# Nanobody design against Acinetobacter acylphosphatase

The site on Acinetobacter acylphosphatase posed a mixed chemical problem. A helix and a neighbouring strand placed leucines and aromatic rings beside an aspartate, an arginine and exposed backbone groups. A binder had to cover the nonpolar surface without leaving the polar groups short of partners. All structures here were computed, and every gain or loss in binding was a prediction, not a measurement.

Target sequence: MQQGFYLTVMGKVQGVGYRRWFAKQAQAKGLTGYVKNLANGEVEAVIYGERCAVQEMLDQSLVGPSRAEVTYLHYRSYDQTDDQGFSIVR

Starting nanobody: QVQLQESGGGLVQAGGSLRLSCAASGRTSSLRAMGWFRQAPGKEREFVAAIDLSGGSTKYVDSVKGRFTISRDNSKNTVYLEMNSLKPEDTAVYYCGAILKFQRISTDPNYYAYWGQGTQVTVSS

Predicted complex (target, then binder):
């Protein structure tokens, strides 16, 4: 069924292709939402869609692209999104 | 993906005991913690107990302290809830939940990424 998460990712996650990688993964899974760099060095995202796809995306967010090093993941259930697809927000 | 399967629920007399099990399968190396929640008819899902899978630290809701014990067997990717001195107010569907690593152990169900289907516990007087 449908599931959503708001998440923040900490570590070596900006300037390493993390957002581009994340968006590509989310789009391939048919998820809606966004990914965005935060001023504090973290990456923020919302993911929404089919439960298994969302759970897989959440699992993958712990890994990231090869240049990234994830050291912290915070996530919380998120009931809805207004996004029509998946985008990188600047 | 992680799948969680509860077992061990049933009907028991007040004062009795039950042991619930939650077996995790799939990418279980990604898990930080597992916990138990319960939901009685017409009520919201309530935190019962949780355990950190690496360090073994535990949390309990006050109403079950001294009566319930959460434990783990990492070799079987299984968490147990030993329930003693059961009361009719413990009657509920008990759900197993799991938290992914790097996130802290929590009493808030919104921080659990995976859930089992639940097992019924009924305590009769």
């Amino acid at each position: 069924m449908q599931q959503g998460f708001y998440l923040t990712v900490m570590g070596k996650v900006q300037g390493v292709g993390y957002r581009r990688w994340f968006a590509k993964q989310a789009q391939a899974k048919g998820l809606t939402g966004y990914v965005k760099n935060l001023a504090n060095g973290e990456v923020e995202a919302v993911i929404y869609g089919e439960r298994c796809a969302v759970q897989e995306m959440l699992d993958q967010s712990l890994v990231g692209p090869s240049r990234a090093e994830v050291t912290y993941l915070h996530y919380r259930s998120y009931d809805q999104t207004d996004d029509q697809g998946f985008s990188i927000v600047r | 993906q992680v799948q969680l399967q509860e077992s061990g629920g049933g009907l028991v007399q007040a004062g009795g005991s039950l042991r619930l099990s939650c077996a995790a399968s799939g990418r279980t190396s990604s898990l930080r913690a597992m916990g138990w929640f319960r939901q009685a008819p017409g009520k919201e899902r309530e935190f019962v107990a949780a355990i950190d899978l690496s360090g073994g630290s535990t949390k309990y809701v006050d109403s079950v302290k001294g009566r319930f014990t959460i434990s783990r067997d990492n070799s079987k990717n299984t968490v147990y809830l030993e329930m003693n001195s059961l009361k009719p107010e413990d009657t509920a569907v008990y759900y197993c939940g799991a938290i992914l690593k790097f996130q802290r152990i929590s009493t808030d169900p919104n921080y659990y990424a995976y859930w089992g289907q639940g097992t019924q516990v009924t305590v009769s007087s």

Residues were numbered sequentially along each chain, without an antibody numbering scheme. The starting nanobody bound in the model mainly through its CDR3 loop, which lay along the target strand from T71 to S77 and reached the target helix at Q55, L58, D59 and L62. All mutations were in the nanobody. Each mutant was made from the best design so far, called the parent, and compared with it.

Mutant 1. N110L and Y114F changed CDR3. N110 had rested against target R76 and S77, with backbone hydrogen bonds to S77, while Y114 had contacted target Q55 and hydrogen bonded to D59. The mutant was a poorer predicted binder, and the parent stayed. No reliable pose emerged. Both mutations removed polar groups next to polar target residues, and either could have been responsible.

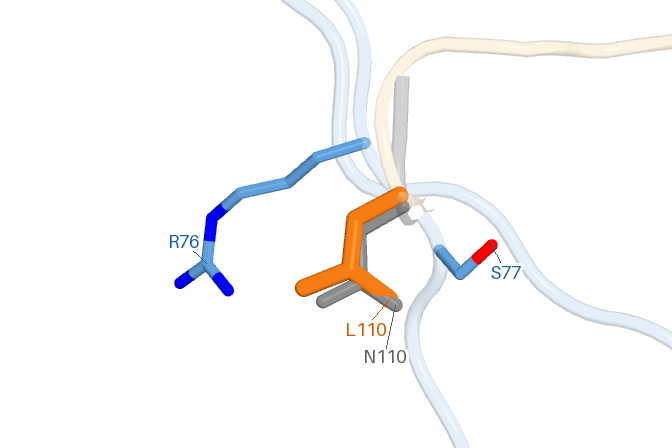
N110L beside target R76 and S77, with the old side chain gray, the new one orange and the target's residues blue. Dashes in these pictures mark polar contacts in a single prediction; a bond that most other predictions lack is treated as absent in the text.

Mutant 2. D108E and N110F, both in CDR3, lengthened an acid that had grazed target R76 and put a phenyl ring in place of the asparagine beside target R76 and S77. Predicted binding was reduced, so neither was kept. The complex could not be modelled with confidence. A large nonpolar ring may have suited this polar end of the strand badly, though the longer acid could also have contributed.

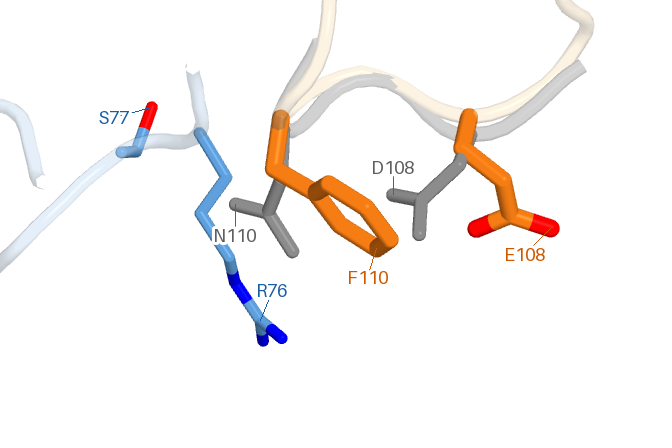
N110F and D108E with target R76 and S77.

Mutant 3. I99L and Y111F were conservative CDR3 mutations. I99 had only brushed target Y75, whereas Y111 had lain against target H74, Y75 and R76 and made a backbone hydrogen bond with Y75. This mutant was expected to be a weaker binder and was dropped. Its placement was uncertain. The ring at 111 may have needed a polar group, or the altered branching at 99 may have disturbed the loop.

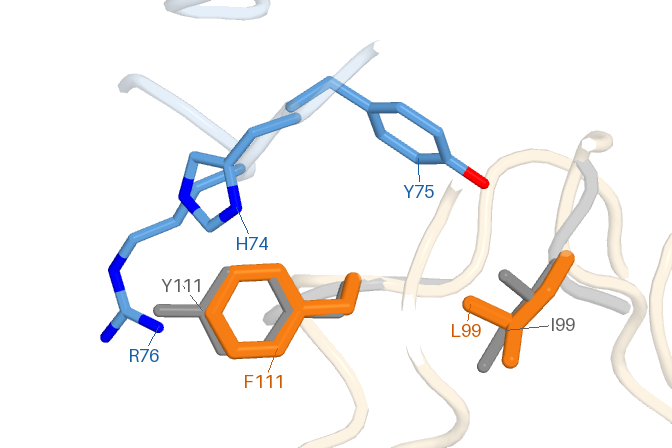
Y111F and I99L with target H74, Y75 and R76.

Mutant 4. S30I in CDR1 was paired with N110H in CDR3. S30 had made marginal contact with target D59, and N110 had sat against target R76 and S77. Predicted binding improved, and this mutant became the parent. I30 packed against target D59 and L62. H110 kept the backbone bonds to target S77 and added a hydrogen bond to R76, although nanobody Q103 lost contact with target H74. Better cover of the helix and the added bond were both plausible reasons for the gain.

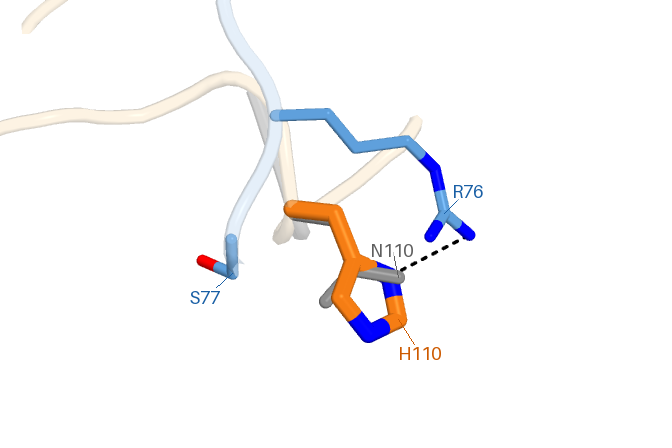
N110H with target R76 and S77.

Mutant 5. D108M and Y111D removed the CDR3 acid at the edge of target R76 and introduced another in place of the tyrosine lying on target H74, Y75 and R76. The result was a much poorer predicted binder, and the parent was retained. No dependable pose was found. A short carboxylate probably could not replace a ring along the strand, even near an arginine, but the loss of D108 confounded that reading.

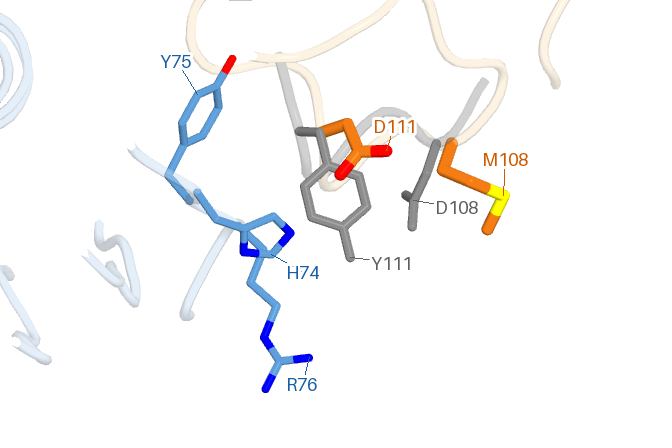
Y111D and D108M with target H74, Y75 and R76.

Mutant 6. F102S shrank a CDR3 residue that, in this parent, had covered target L62, V70, T71 and Y72. Predicted binding was sharply reduced, and the mutation was discarded. The model did not settle on a clear complex. Serine was probably too small and polar to fill the largely nonpolar patch between helix and strand.

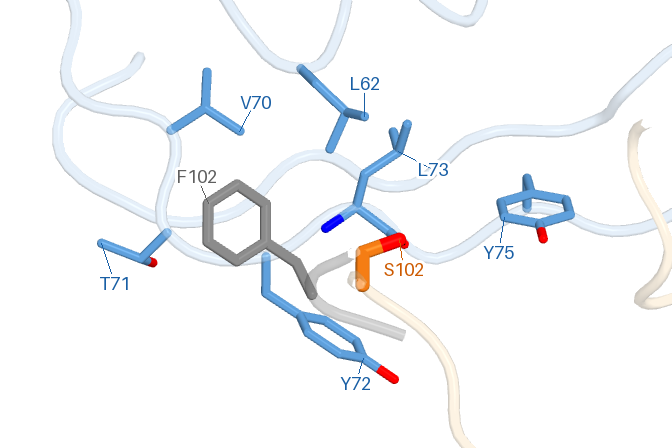
F102S with target L62, V70, T71, Y72, L73 and Y75.

Mutant 7. A113P replaced a CDR3 alanine that had packed against target Y75. The mutant was expected to be a far weaker binder and was not carried forward. Its docking was unreliable. Proline removes the backbone NH, restricts the chain and adds bulk, any of which could have upset a close fit.

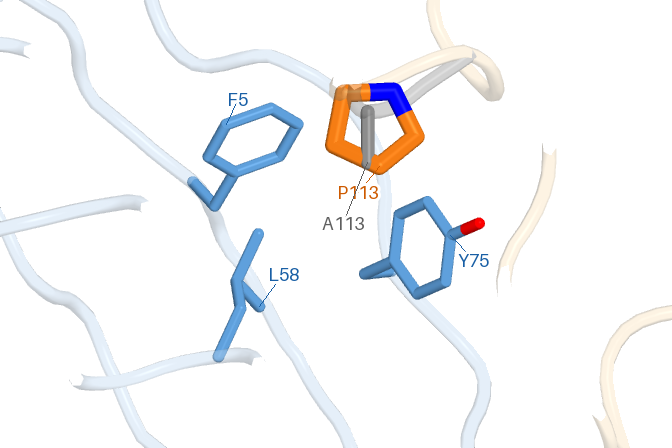
A113P with target F5, L58 and Y75.

Mutant 8. G55D altered a CDR2 glycine with no persistent target contact, and H110N restored the original asparagine where histidine had hydrogen bonded to target R76. Predicted binding was essentially unchanged, so the parent stayed. Nanobody D55 made no persistent contact either. N110 lost the bond to target R76 but kept the packing and the backbone bonds to S77. Unless G55D had masked a loss, this suggested that the bond to R76 mattered little and that S30I had supplied much of the gain in mutant 4.

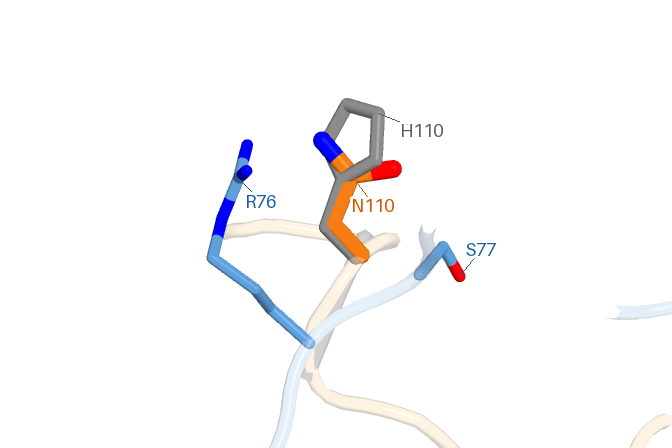
H110N with target R76 and S77.

Mutant 9. F102L and Q103M changed adjacent CDR3 residues. F102 had covered target L62, V70, T71 and Y72, and Q103 had leaned on target Y75 and hydrogen bonded to its backbone. The mutant was a better predicted binder and became the parent. L102 kept the same packing partners and gained a main-chain hydrogen bond with target L73. M103 gave up the glutamine's bond but packed on both target H74 and Y75. Elsewhere, nanobody I30 lost contact with target L62, and H110 lost a backbone bond to target S77. The smaller leucine may have let the loop approach the strand while methionine covered the rings, but their contributions were not separated.

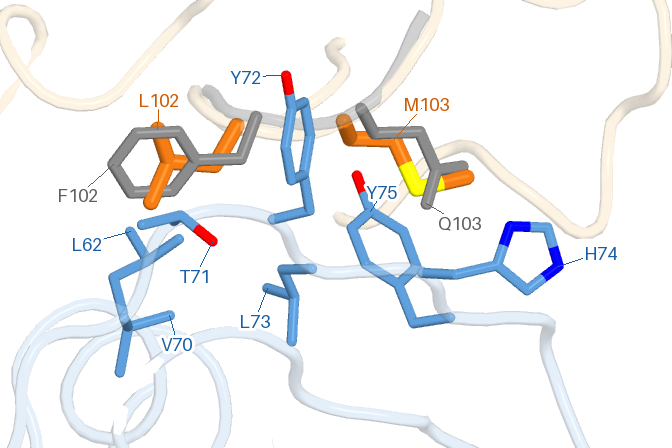
F102L and Q103M with target L62, V70, T71, Y72, L73, H74 and Y75.

Mutant 10. D108E and H110R altered the CDR3 residues around target R76. In this parent D108 had formed a salt bridge with that arginine, while H110 had hydrogen bonded to it and paired with the backbone of target S77. Predicted binding was greatly reduced, and both mutations were dropped. E108 had no lasting target contact. R110 kept the backbone pairing and still lay against target R76, but without the hydrogen bond, and nanobody R104 gained contact with target Y72. Losing the salt bridge while setting one positive charge beside another was the likely cost.

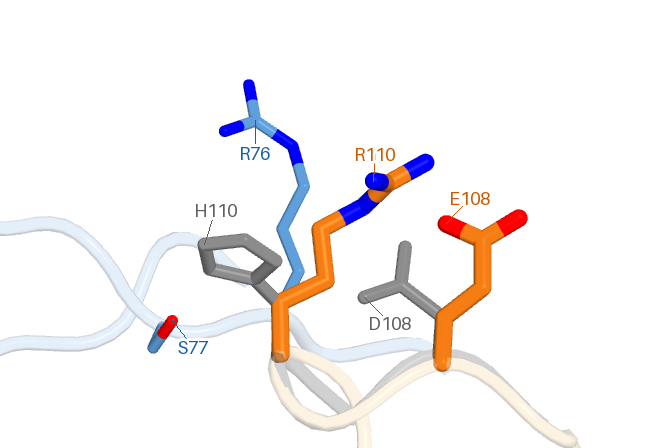
H110R and D108E with target R76 and S77.

Mutant 11. I30E put an acid in CDR1 where isoleucine had packed against target D59. This gave a much poorer predicted binder, and I30 was retained. E30 left target D59 and only skimmed L62. New contacts from nanobody M103 to target L73, and a backbone hydrogen bond between nanobody A113 and target Q3, did not compensate. Repulsion from the aspartate and lost nonpolar packing were the probable causes.

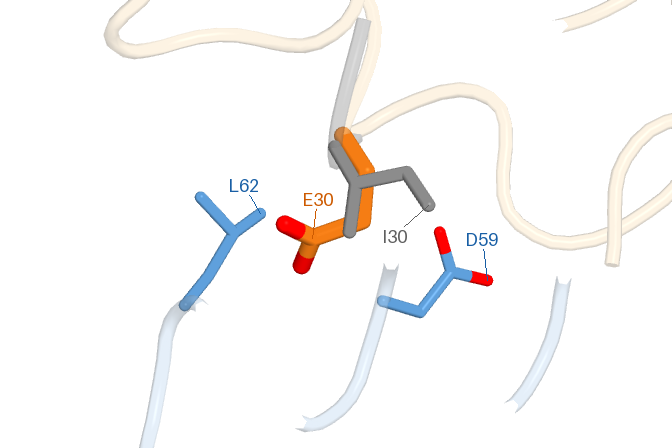
I30E with target D59 and L62.

Mutant 12. K101T and Y111R were both in CDR3. K101 had been at the fringe of target L62, and Y111 had packed on target H74 and R76, with a backbone hydrogen bond to Y75. The mutant was expected to be a much weaker binder, so the parent stood. No trustworthy pose was obtained. An arginine at 111 may have been repelled by target R76, although K101T was not tested alone.

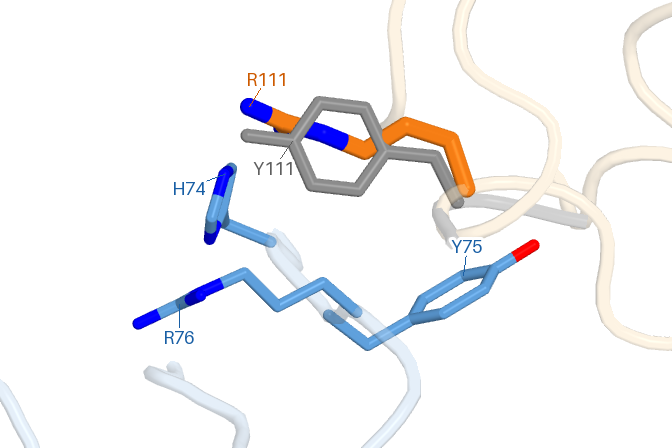
Y111R with target H74, Y75 and R76.

Mutant 13. M103L and H110V introduced branched side chains into CDR3. M103 had covered target H74 and Y75, and H110 had contacted and hydrogen bonded with target R76 and S77. Predicted binding fell steeply, and neither mutation was kept. The arrangement of the complex was uncertain. Leucine may have lacked methionine's reach, and valine continued the poor showing of nonpolar residues at 110, but the blame could not be divided.

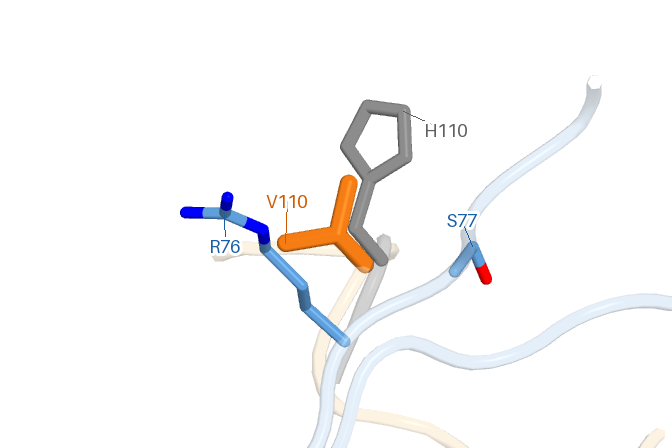
H110V with target R76 and S77.

Mutant 14. A113F enlarged the CDR3 alanine that had touched target Y75 and made a backbone hydrogen bond with target Q55. It was a far poorer predicted binder and was set aside. No convincing pose remained. Together with A113P, this suggested that the space between the helix and target Y75 had room for little more than a methyl group.

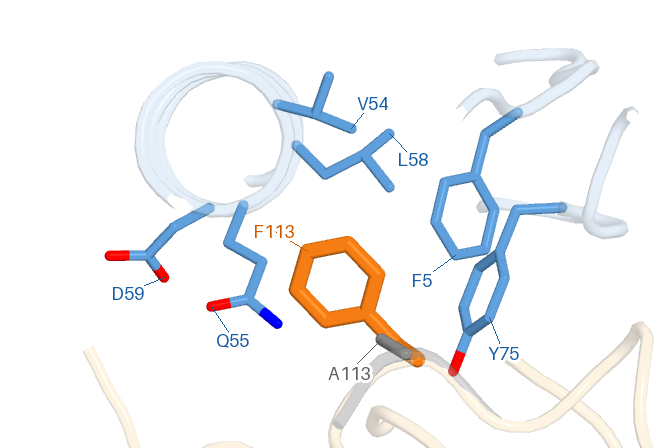
A113F with target F5, V54, Q55, L58, D59 and Y75.

Mutant 15. Y111K replaced the CDR3 ring lying on target H74 and R76 with a flexible, positively charged chain. Predicted binding was strongly reduced, and the parent was kept. The nanobody could not be placed reliably. Here the loss belonged to position 111 alone, probably because lysine gave up the flat packing surface and brought a like charge close to target R76.

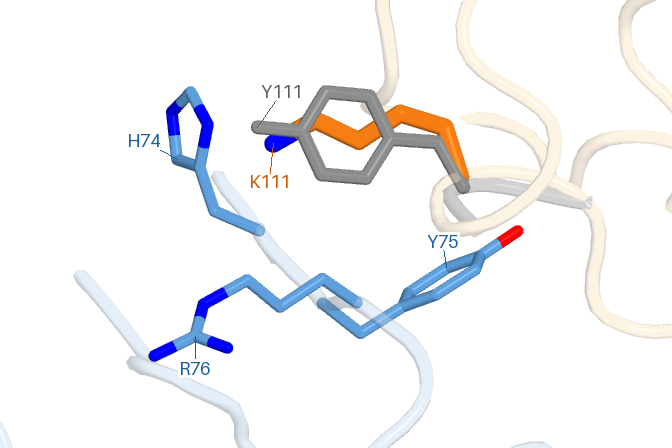
Y111K with target H74, Y75 and R76.

Mutant 16. L102N changed the CDR3 leucine that had packed on target L62, V70, T71 and Y72 and paired with the backbone of L73. The mutant was expected to be a far weaker binder and was discarded. It had no well-defined pose. Asparagine is close to leucine in size, so this result, alongside F102S, pointed to a need for nonpolar character.

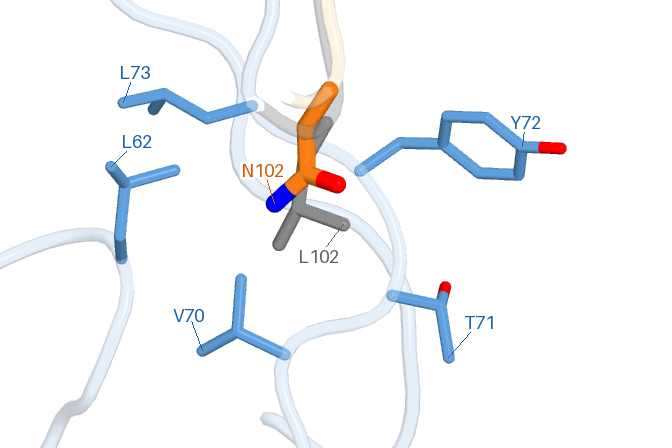
L102N with target L62, V70, T71, Y72 and L73.

Mutant 17. L100F and Y112F put phenylalanines into CDR3. L100 had nestled among target L58, L62 and Y75, with a backbone hydrogen bond to Y75, while Y112 had only grazed target F5 and Y75. The pair made a much poorer predicted binder, and the parent stayed. The modelled complex was unreliable. Crowding at the more closely packed position 100 seemed the likelier cause, though the lost hydroxyl at 112 could not be excluded.

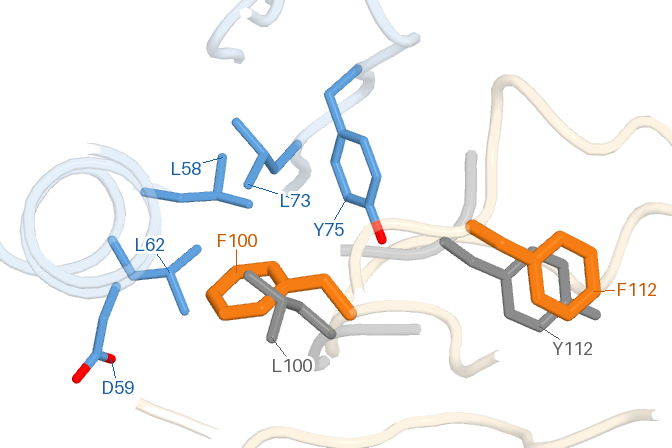
L100F and Y112F with target L58, D59, L62, L73 and Y75.

Mutant 18. Y111H placed a smaller ring in CDR3 where tyrosine had packed on target H74 and R76 and made a backbone hydrogen bond with Y75. Predicted binding was greatly improved, and the mutation was kept. H111 preserved that bond and the contact with target R76 but no longer packed on H74, while nanobody I30 regained target L62. A compact, polar, mostly neutral ring may have seated the loop better, but the contacts alone did not explain so large a gain.

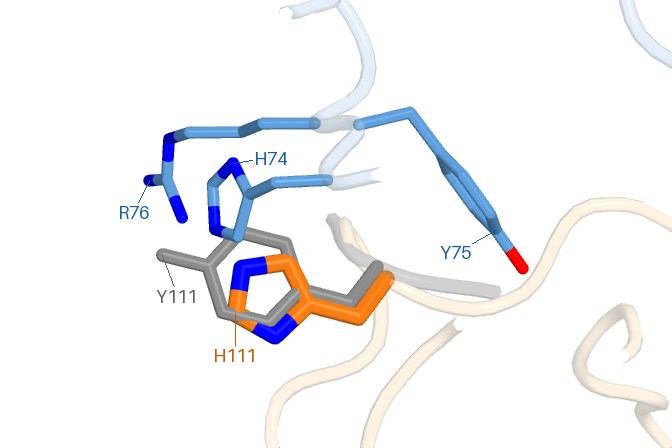
Y111H with target H74, Y75 and R76.

Mutant 18 was the best design overall, carrying S30I, F102L, Q103M, N110H and Y111H. It had a confidently modelled interface and was a far better predicted binder than the starting nanobody.

Final nanobody: QVQLQESGGGLVQAGGSLRLSCAASGRTSILRAMGWFRQAPGKEREFVAAIDLSGGSTKYVDSVKGRFTISRDNSKNTVYLEMNSLKPEDTAVYYCGAILKLMRISTDPHHYAYWGQGTQVTVSS

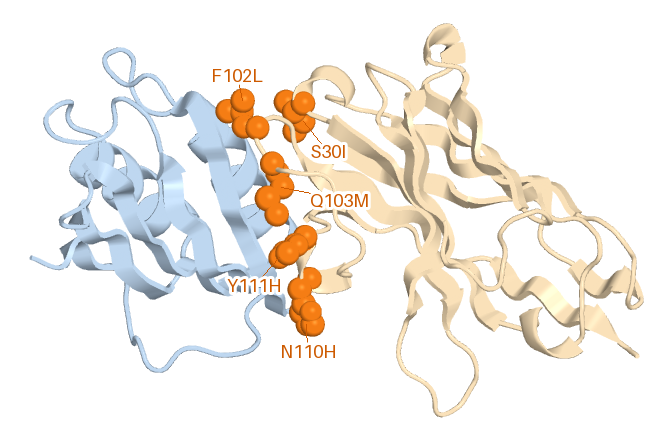
The whole final complex, with the target pale blue, the nanobody pale orange and the side chains that differ from the start as orange spheres.

The predictions favored a CDR3 held along the target strand by backbone hydrogen bonds, from nanobody positions 102, 100, 111 and 110 to target L73, Y75 and S77. Nonpolar side chains of moderate size suited the surface between strand and helix: leucine at 100 against target L58, L62 and Y75, leucine at 102 against target L62 and V70 to Y72, and methionine at 103 over target H74 and Y75. On the helix, the favored design had isoleucine at 30 against target D59 and L62, alanine at 113 near target Q55, and tyrosine at 114 hydrogen bonded to target D59. Around target R76, the predictions favored aspartate at 108, histidine or asparagine at 110, and especially histidine at 111.

They disfavored polar residues at 102, an acid at 30, proline or a bulky ring at 113, and lysine at 111. On weaker evidence, from paired mutations, they also argued against other charges at 111, nonpolar or positively charged residues at 110, a longer acid at 108 and phenylalanine at 100.